The target was an archaeal cytidylate kinase: MIITISGTPGSGKSTVAKAVAKEFKLKHYSAGDFMREMAAERGISLEELSKLAEEDISVDREIDARNKRLAKEDNFIIDSRLAFHFLPKAIKIFLKVNPKIAAKRIWKDIQDKKRMVEIFKSEKEVLGGILARQRSDVSRYKKYYNLDYLDEKNYDFVLDTSKLNLQESIEETLKFIRKKII

The starting design was a 65-residue minibinder: SERRAKIDRILELAARADRAGLAEKLGLPPSEDPEDEYEFVFRAIDAGFPEDPDELEAEIERELS

Backbone model:
């Protein structure tokens, strides 16, 4: 069973992915895992690989090739915005959240932890940052991959987490997966 | 606005830093969503990066160099 999970900022994507991995005893992969593997395979430090990634399209192509090699494996979940594109046989999950709700969640964390208060002065500024990043990501993915990761037609299951807490999001995702494997 | 542009710049740098593996190079604690740019900034500040926006931007750029 191969699962891809994509999502928008503040949706809880990585937390849900880790819970799914634990429930079904799946290996969990993330984008950071690929960077560590690539550095190890090349016999270089993460710092050296980071410099290559900034200036050399070959690192992006290596990440794409790694995603294709993962298609030959089984029993994993991958927590990545674009993995659905490279793993066509996977169960493809998308977690979304209303950007205003995401901004409220992030702003509450900022206030509770008393961090980033010099960077963000209001919930409205957080919302602006979320929307700007989303536009930038959509534009970049369209340019480099000719895809729109926000298009819900890409996915087998779309969950709106706007009115759900993390535990509820996990439970709804587990319900879908259980139905799928029966 | 100028403030909007600063926030967007910092979030763009955070996204680049995360793709470049900077969180792992610096040994930042795991995050709930490592692709979320606000999470990288929060983890960086907890690890000792400056909270001032101009200083934060400069420090992330230095680490990417």
């Amino acid at each position: 069973m191969i699962i891809t999970i994509s999502g928008t900022p503040g949706s809880g994507k990585s937390t849900v992915a880790k819970a799914v991995a634990k429930e079904f005893k799946l290996k969990h992969y993330s984008a950071g895992d690929f960077m560590r593997e690539m550095a190890a395979e090349r016999g270089i430090s993460l710092e050296e690989l980071s410099k290559l990634a900034e200036e050399d399209i070959s690192v992006d192509r290596e990440i794409d090739a790694r995603n294709k090699r993962l298609a030959k494996e089984d029993n994993f979940i991958i927590d990545s915005r674009l993995a659905f594109h490279f793993l066509p046989k996977a169960i493809k999950i998308f977690l979304k959240v209303n950007p205003k709700i995401a901004a409220k969640r992030i702003w509450k964390d900022i206030q509770d932890k008393k961090r980033m208060v010099e960077i963000f002065k209001s919930e409205k500024e957080v919302l602006g940052g979320i929307l700007a990043r989303q536009r930038s990501d959509v534009s970049r993915y369209k340019k480099y991959y000719n895809l729109d990761y926000l298009d819900e037609k890409n996915y087998d299951f779309v969950l709106d987490t706007s009115k759900l807490n993390l535990q509820e999001s996990i439970e709804e995702t587990l319900k879908f997966i259980r139905k799928k494997i029966i | 606005s100028e403030r909007r542009a600063k926030i967007d710049r910092i979030l763009e740098l955070a996204a680049r830093a995360d793709r470049a593996g900077l969180a792992e190079k610096l040994g930042l604690p795991p995050s709930e969503d490592p692709e979320d740019e606000y999470e990288f900034v929060f983890r960086a500040i907890d690890a000792g990066f400056p909270e001032d926006p101009d200083e934060l931007e400069a420090e992330i750029e230095r680490e990417l160099s």

The site spanned the target's helical residues between I106 and R140 and the loops among them, with further patches around K13, S30, E47 and R81. It mixed nonpolar side chains with many charged ones. All structures and outcomes here were computed predictions, with no experiment to confirm them.

Each step was compared with the template, the best design up to that point. The first template, the starting design, could not be placed on the target with confidence.

## Step 1: E35D

With E35D, in a binder loop, the modelled interface deteriorated. The swap kept the negative charge but shortened its reach. Neither version had a reliable pose, so no contact could explain the difference.

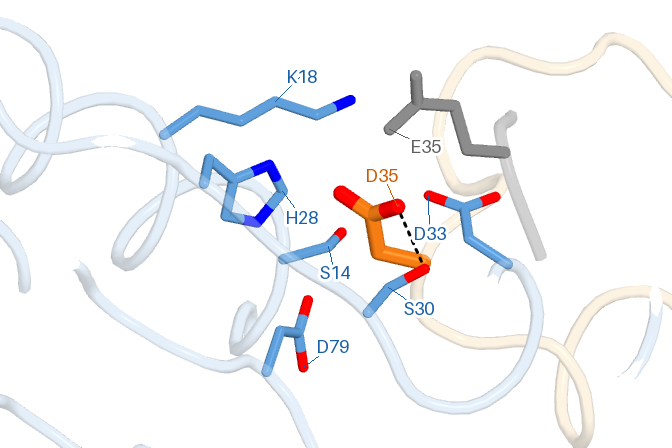
E35D near target S14, K18 and S30, with the old binder laid onto the new pose; close-ups show old side chains gray, new ones orange and target residues blue. These views use one predicted model apiece and draw its polar contacts as dashes; only those that persist from model to model count as bonds in the text.

## Step 2: R19D and F42L

R19D in binder helix 1 and F42L in helix 3 together made the modelled interface deteriorate. One reversed a charge and the other replaced a ring with a smaller nonpolar group. The pose stayed uncertain, and their effects could not be separated.

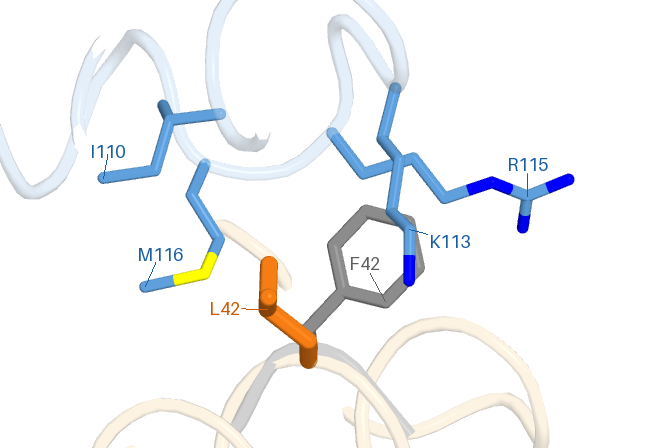
F42L with target I110, K113, R115 and M116.

## Step 3: A20M

A20M lengthened a side chain in helix 1, and the modelled interface deteriorated. Without a dependable placement, it was unclear what the methionine met.

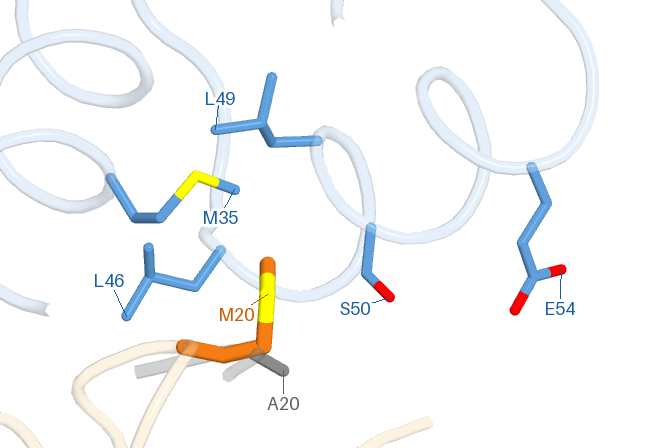
A20M with target M35, L46, L49, S50 and E54.

## Step 4: I7A

After I7A, also in helix 1, the modelled interface deteriorated. Alanine offers less nonpolar surface than isoleucine, but the pose was too uncertain to tie the result to that loss.

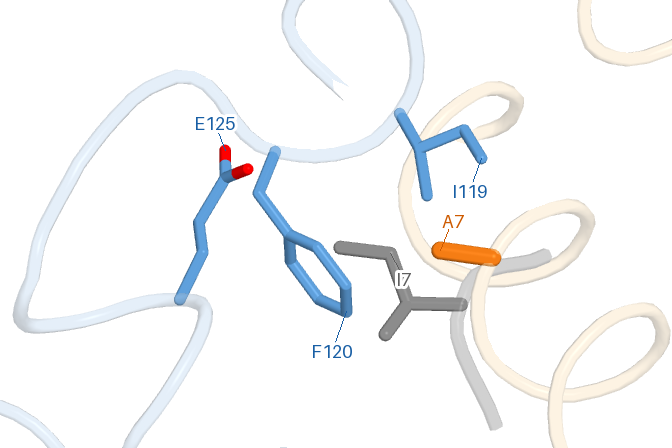
I7A with target I119, F120 and E125.

## Step 5: E51S

The loop swap E51S improved the modelled interface and gave the new template. The binder now had a credible pose, with S51 resting against target M116 and E118 and hydrogen-bonding to the latter. A small hydroxyl donor plausibly suited that acidic neighbor better than a glutamate, which would repel it.

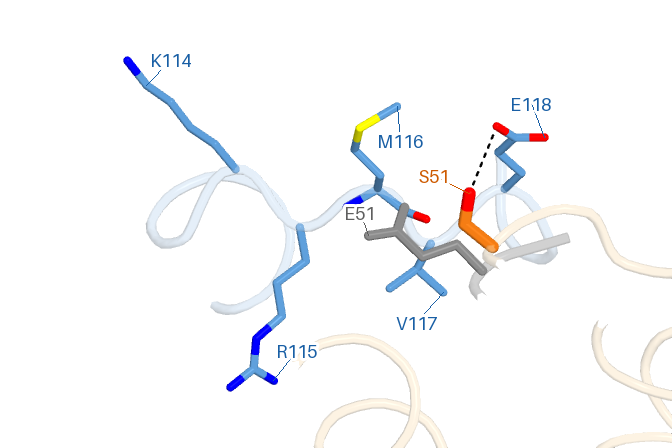
E51S with target R115, M116, V117 and E118.

## Step 6: F42K

When F42K was made in helix 3, the modelled interface improved, and the swap was kept. The phenylalanine had lain against target I106, I110, R115 and V117, whereas the lysine met K113 and M116. Binder Y38 gained contact with target I110, and binder V41 with target M116 and F120, although other contacts disappeared, including a salt bridge from binder D46 to target R115. A flexible side chain with a polar tip may have let the helix settle differently along this partly charged edge.

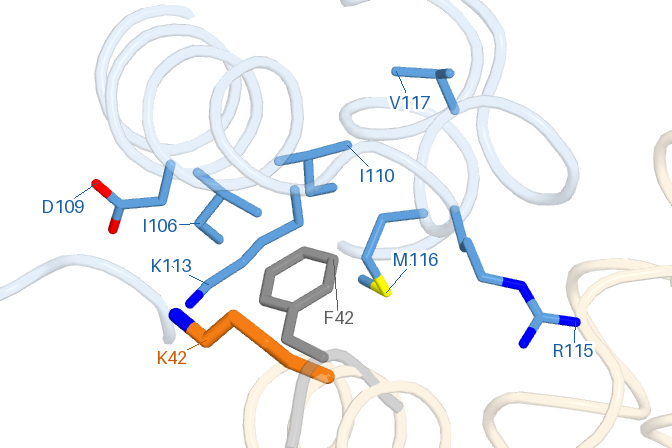
F42K with target I106, D109, I110, K113, R115 and M116.

## Step 7: Y38F

Y38F, one turn away, improved the modelled interface and joined the template. The tyrosine had touched target I106, I110, F120 and V126 and hydrogen-bonded to the V126 backbone. Phenylalanine gave up that bond and I110 but reached G129 and I130. Some neighboring contacts also lapsed. In such a nonpolar pocket, the hydrogen bond may not have repaid the cost of burying a hydroxyl.

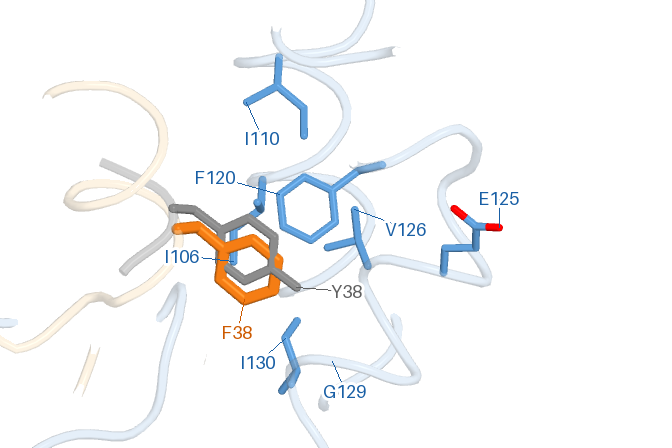
Y38F with target I106, I110, F120, V126, G129 and I130.

## Step 8: D18N and I45F

D18N in helix 1 was paired with I45F in helix 3. The modelled interface improved, and both were carried forward. Binder residue 18 made no lasting target contact in either form. F45 retained the isoleucine's backbone hydrogen bond to target R115 and its packing against R115 and I119, and added M116. Binder I10 and P53 also reached target I119, while binder P34 left target S30. Broader nonpolar coverage was a plausible cause, but neither swap was tested alone.

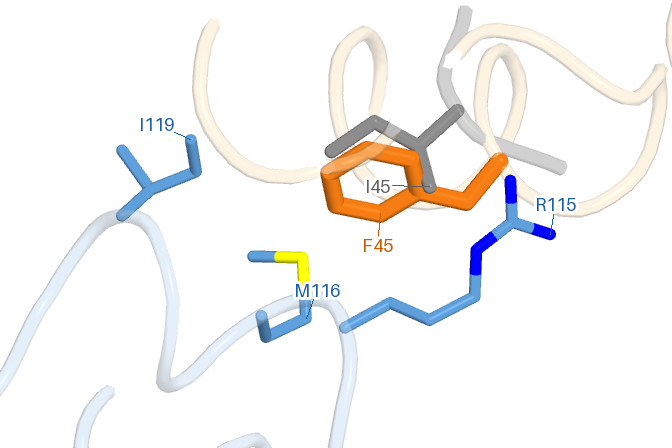
I45F with target R115, M116 and I119.

## Step 9: L11K

With L11K in helix 1, the modelled interface deteriorated sharply. The leucine had nestled against target F120, G129 and R133, and its replacement left the binder without a reliable pose. A positive charge was probably ill suited to a spot between an aromatic ring and an arginine.

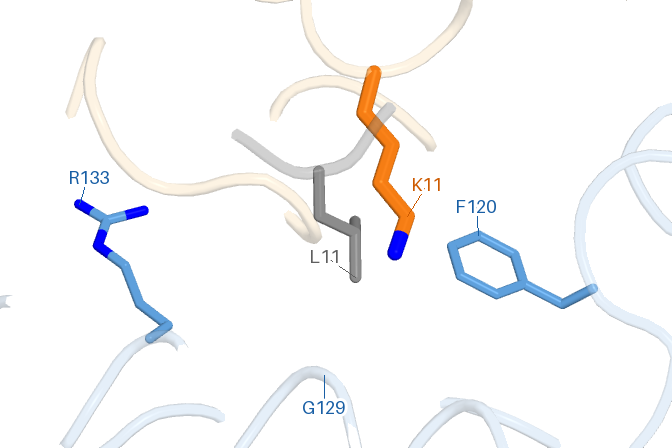
L11K with target F120, G129 and R133.

## Step 10: D8M

D8M removed a charge from helix 1, and the modelled interface deteriorated. Both side chains touched target A132, so methionine found no new partner. Across the interface, a salt bridge between binder K42 and target D109 was lost, although the local contacts did not explain why.

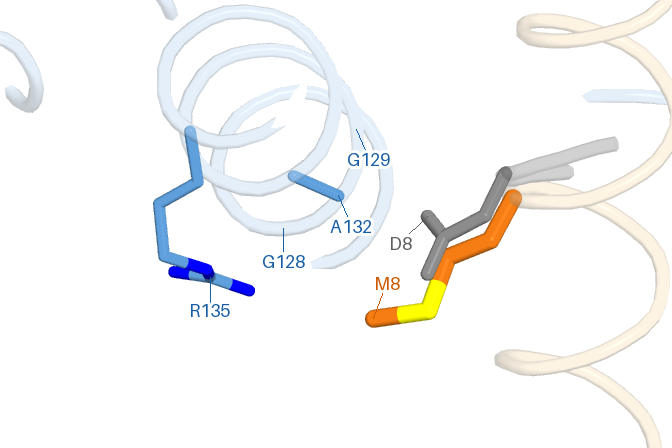
D8M with target G128, G129, A132 and R135.

## Step 11: E32L and F38K

Combining E32L in a loop with F38K in helix 3 made the modelled interface deteriorate greatly. Binder E32 had hydrogen-bonded to target T15 and made backbone hydrogen bonds with S14 and K18, while binder F38 had sat among target I106, F120, V126 and I130. The variant could no longer be placed confidently. A nonpolar group at a polar patch or a charge in a nonpolar pocket could each have been responsible.

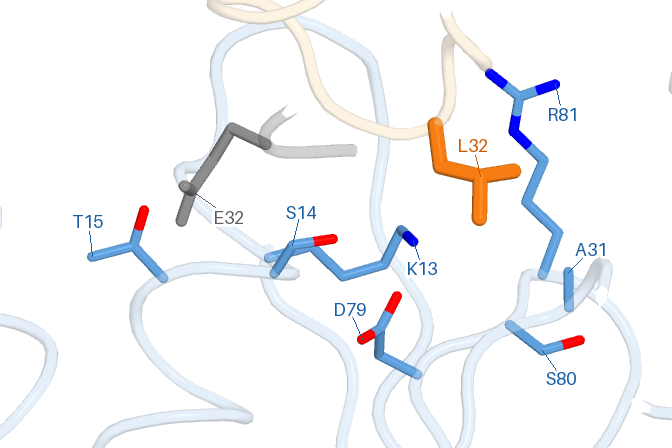
E32L with target K13, S14 and T15, the variant laid onto the earlier design's pose.

## Step 12: L64A

L64A, near the end of helix 4, improved the modelled interface and entered the template. Both residues only grazed target E47. Elsewhere, binder S51 shifted from target R115 to I119, while binder P53 and L56 left I119. These changes offered no clear explanation, and the benefit may have been indirect.

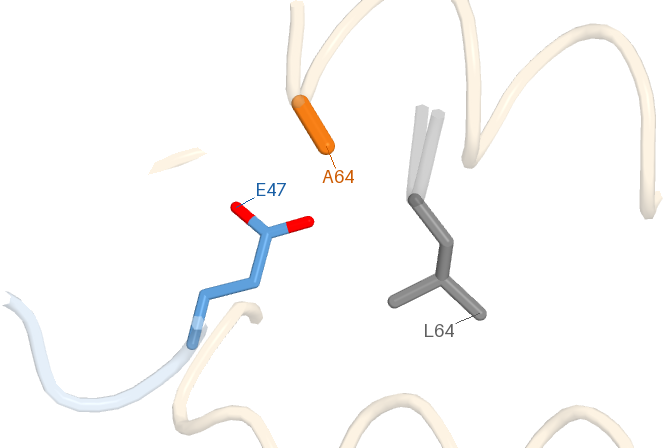
L64A with target E47, the old binder laid onto the new pose.

## Step 13: G48Y

The loop swap G48Y made the modelled interface deteriorate severely. The glycine had only brushed target R115, yet with tyrosine the pose became unreliable. The ring may have lacked room, or the loop may have needed backbone angles that glycine adopts most easily.

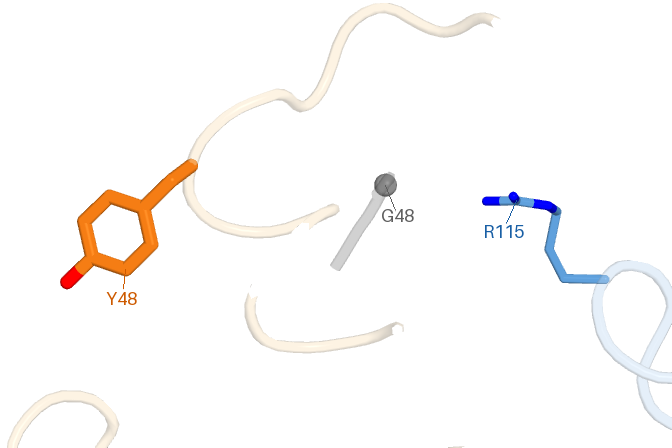
G48Y with target R115, the variant laid onto the earlier design's pose.

## Step 14: L11F

L11F placed a ring in helix 1, and the modelled interface deteriorated markedly. Phenylalanine still touched target F120 and R133 but lost G129. Binder E12 lost its hydrogen bond to target S136, and binder E32 its bonds to target T15 and K18. Taken with L11K, this suggested that the position needed leucine's shape as well as its nonpolar character.

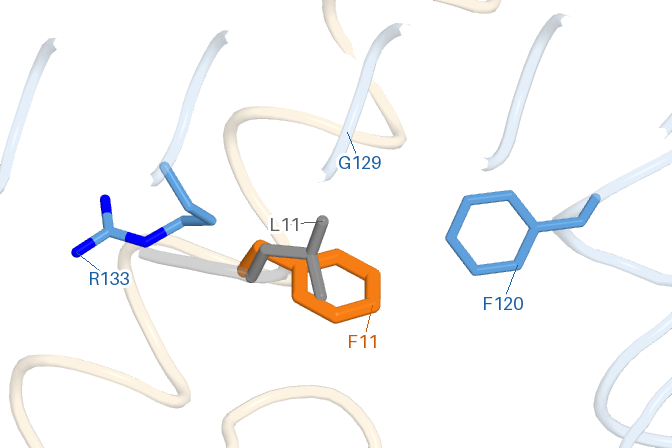
L11F with target F120, G129 and R133.

## Step 15: R3Q

R3Q, early in helix 1, left the modelled interface essentially unchanged, and the template stood. Like arginine, glutamine hydrogen-bonded to the backbone of target I119 and lay against K121. It lost a salt bridge to target E125 but also shed a like-charge approach to K121. Binder R4 took over the bridge to E125, so the gains and losses may have cancelled.

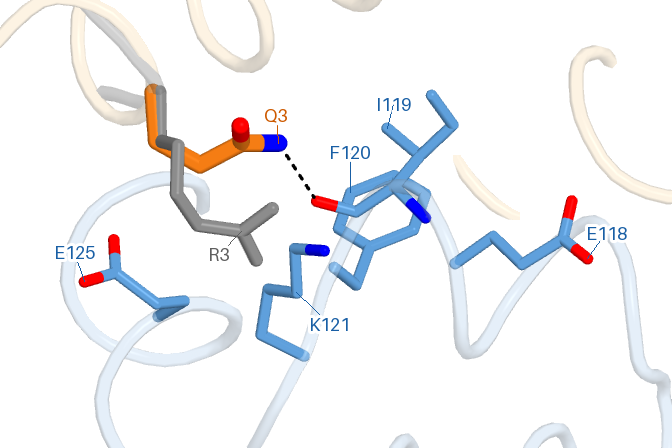
R3Q with target I119, F120, K121 and E125.

## Step 16: A20K

After A20K in helix 1, the modelled interface was about the same, and the swap was not kept. Alanine had rested against target E47, whereas lysine only skimmed L46, E47 and S50. No salt bridge formed, so the nearby opposite charge apparently went unused.

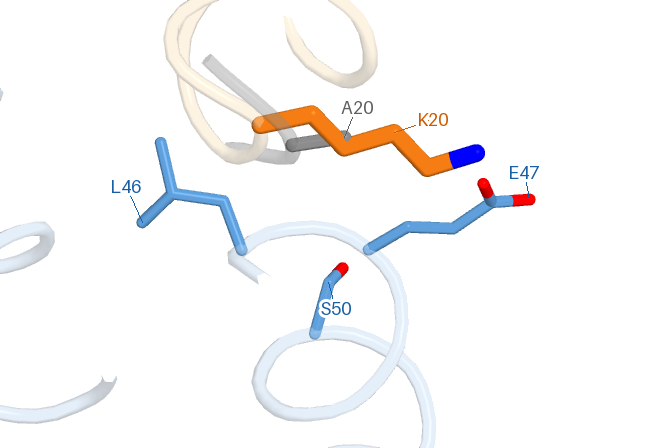
A20K with target L46, E47 and S50.

## The resulting design

The best design was the template from step 12, carrying D18N, Y38F, F42K, I45F, E51S and L64A. Its modelled interface was confidently placed and greatly improved over the start.

Its sequence was: SERRAKIDRILELAARANRAGLAEKLGLPPSEDPEDEFEFVKRAFDAGFPSDPDELEAEIEREAS

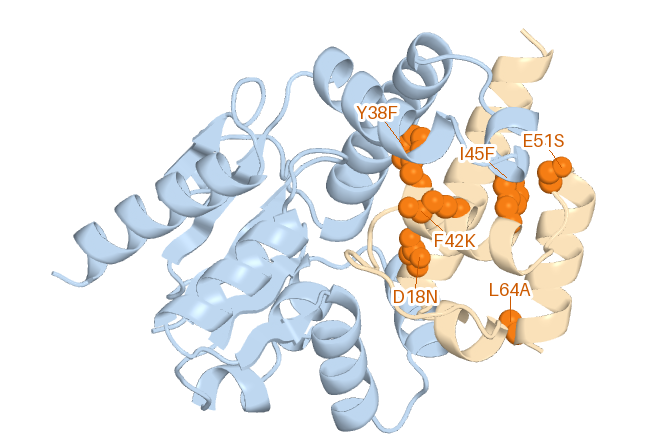
The whole final complex, with the target pale blue, the binder pale orange and side chains that differ from the start as orange spheres.

The predictions favored a nonpolar center built from binder helices 1 and 3. Leucine suited position 11, against target F120 and G129, and phenylalanine suited position 38, among target I106, F120, V126 and I130. Binder I7, I10, V41 and F45 extended this surface over target M116, I119 and F120.

Around that center, the favored design was polar. Lysine at binder position 42 paired with target D109, and position 51 did better with serine than with glutamate. Binder E32, D33 and E35 formed salt bridges with target K13 or K18, and binder E12 and E37 with target R133, although these pairings were mostly not tested individually. Positions 3 and 20 tolerated glutamine and lysine, respectively, without gain.

Above all, the predictions argued against lysine or phenylalanine at binder position 11, tyrosine in place of G48, and the joint loss of E32 and F38.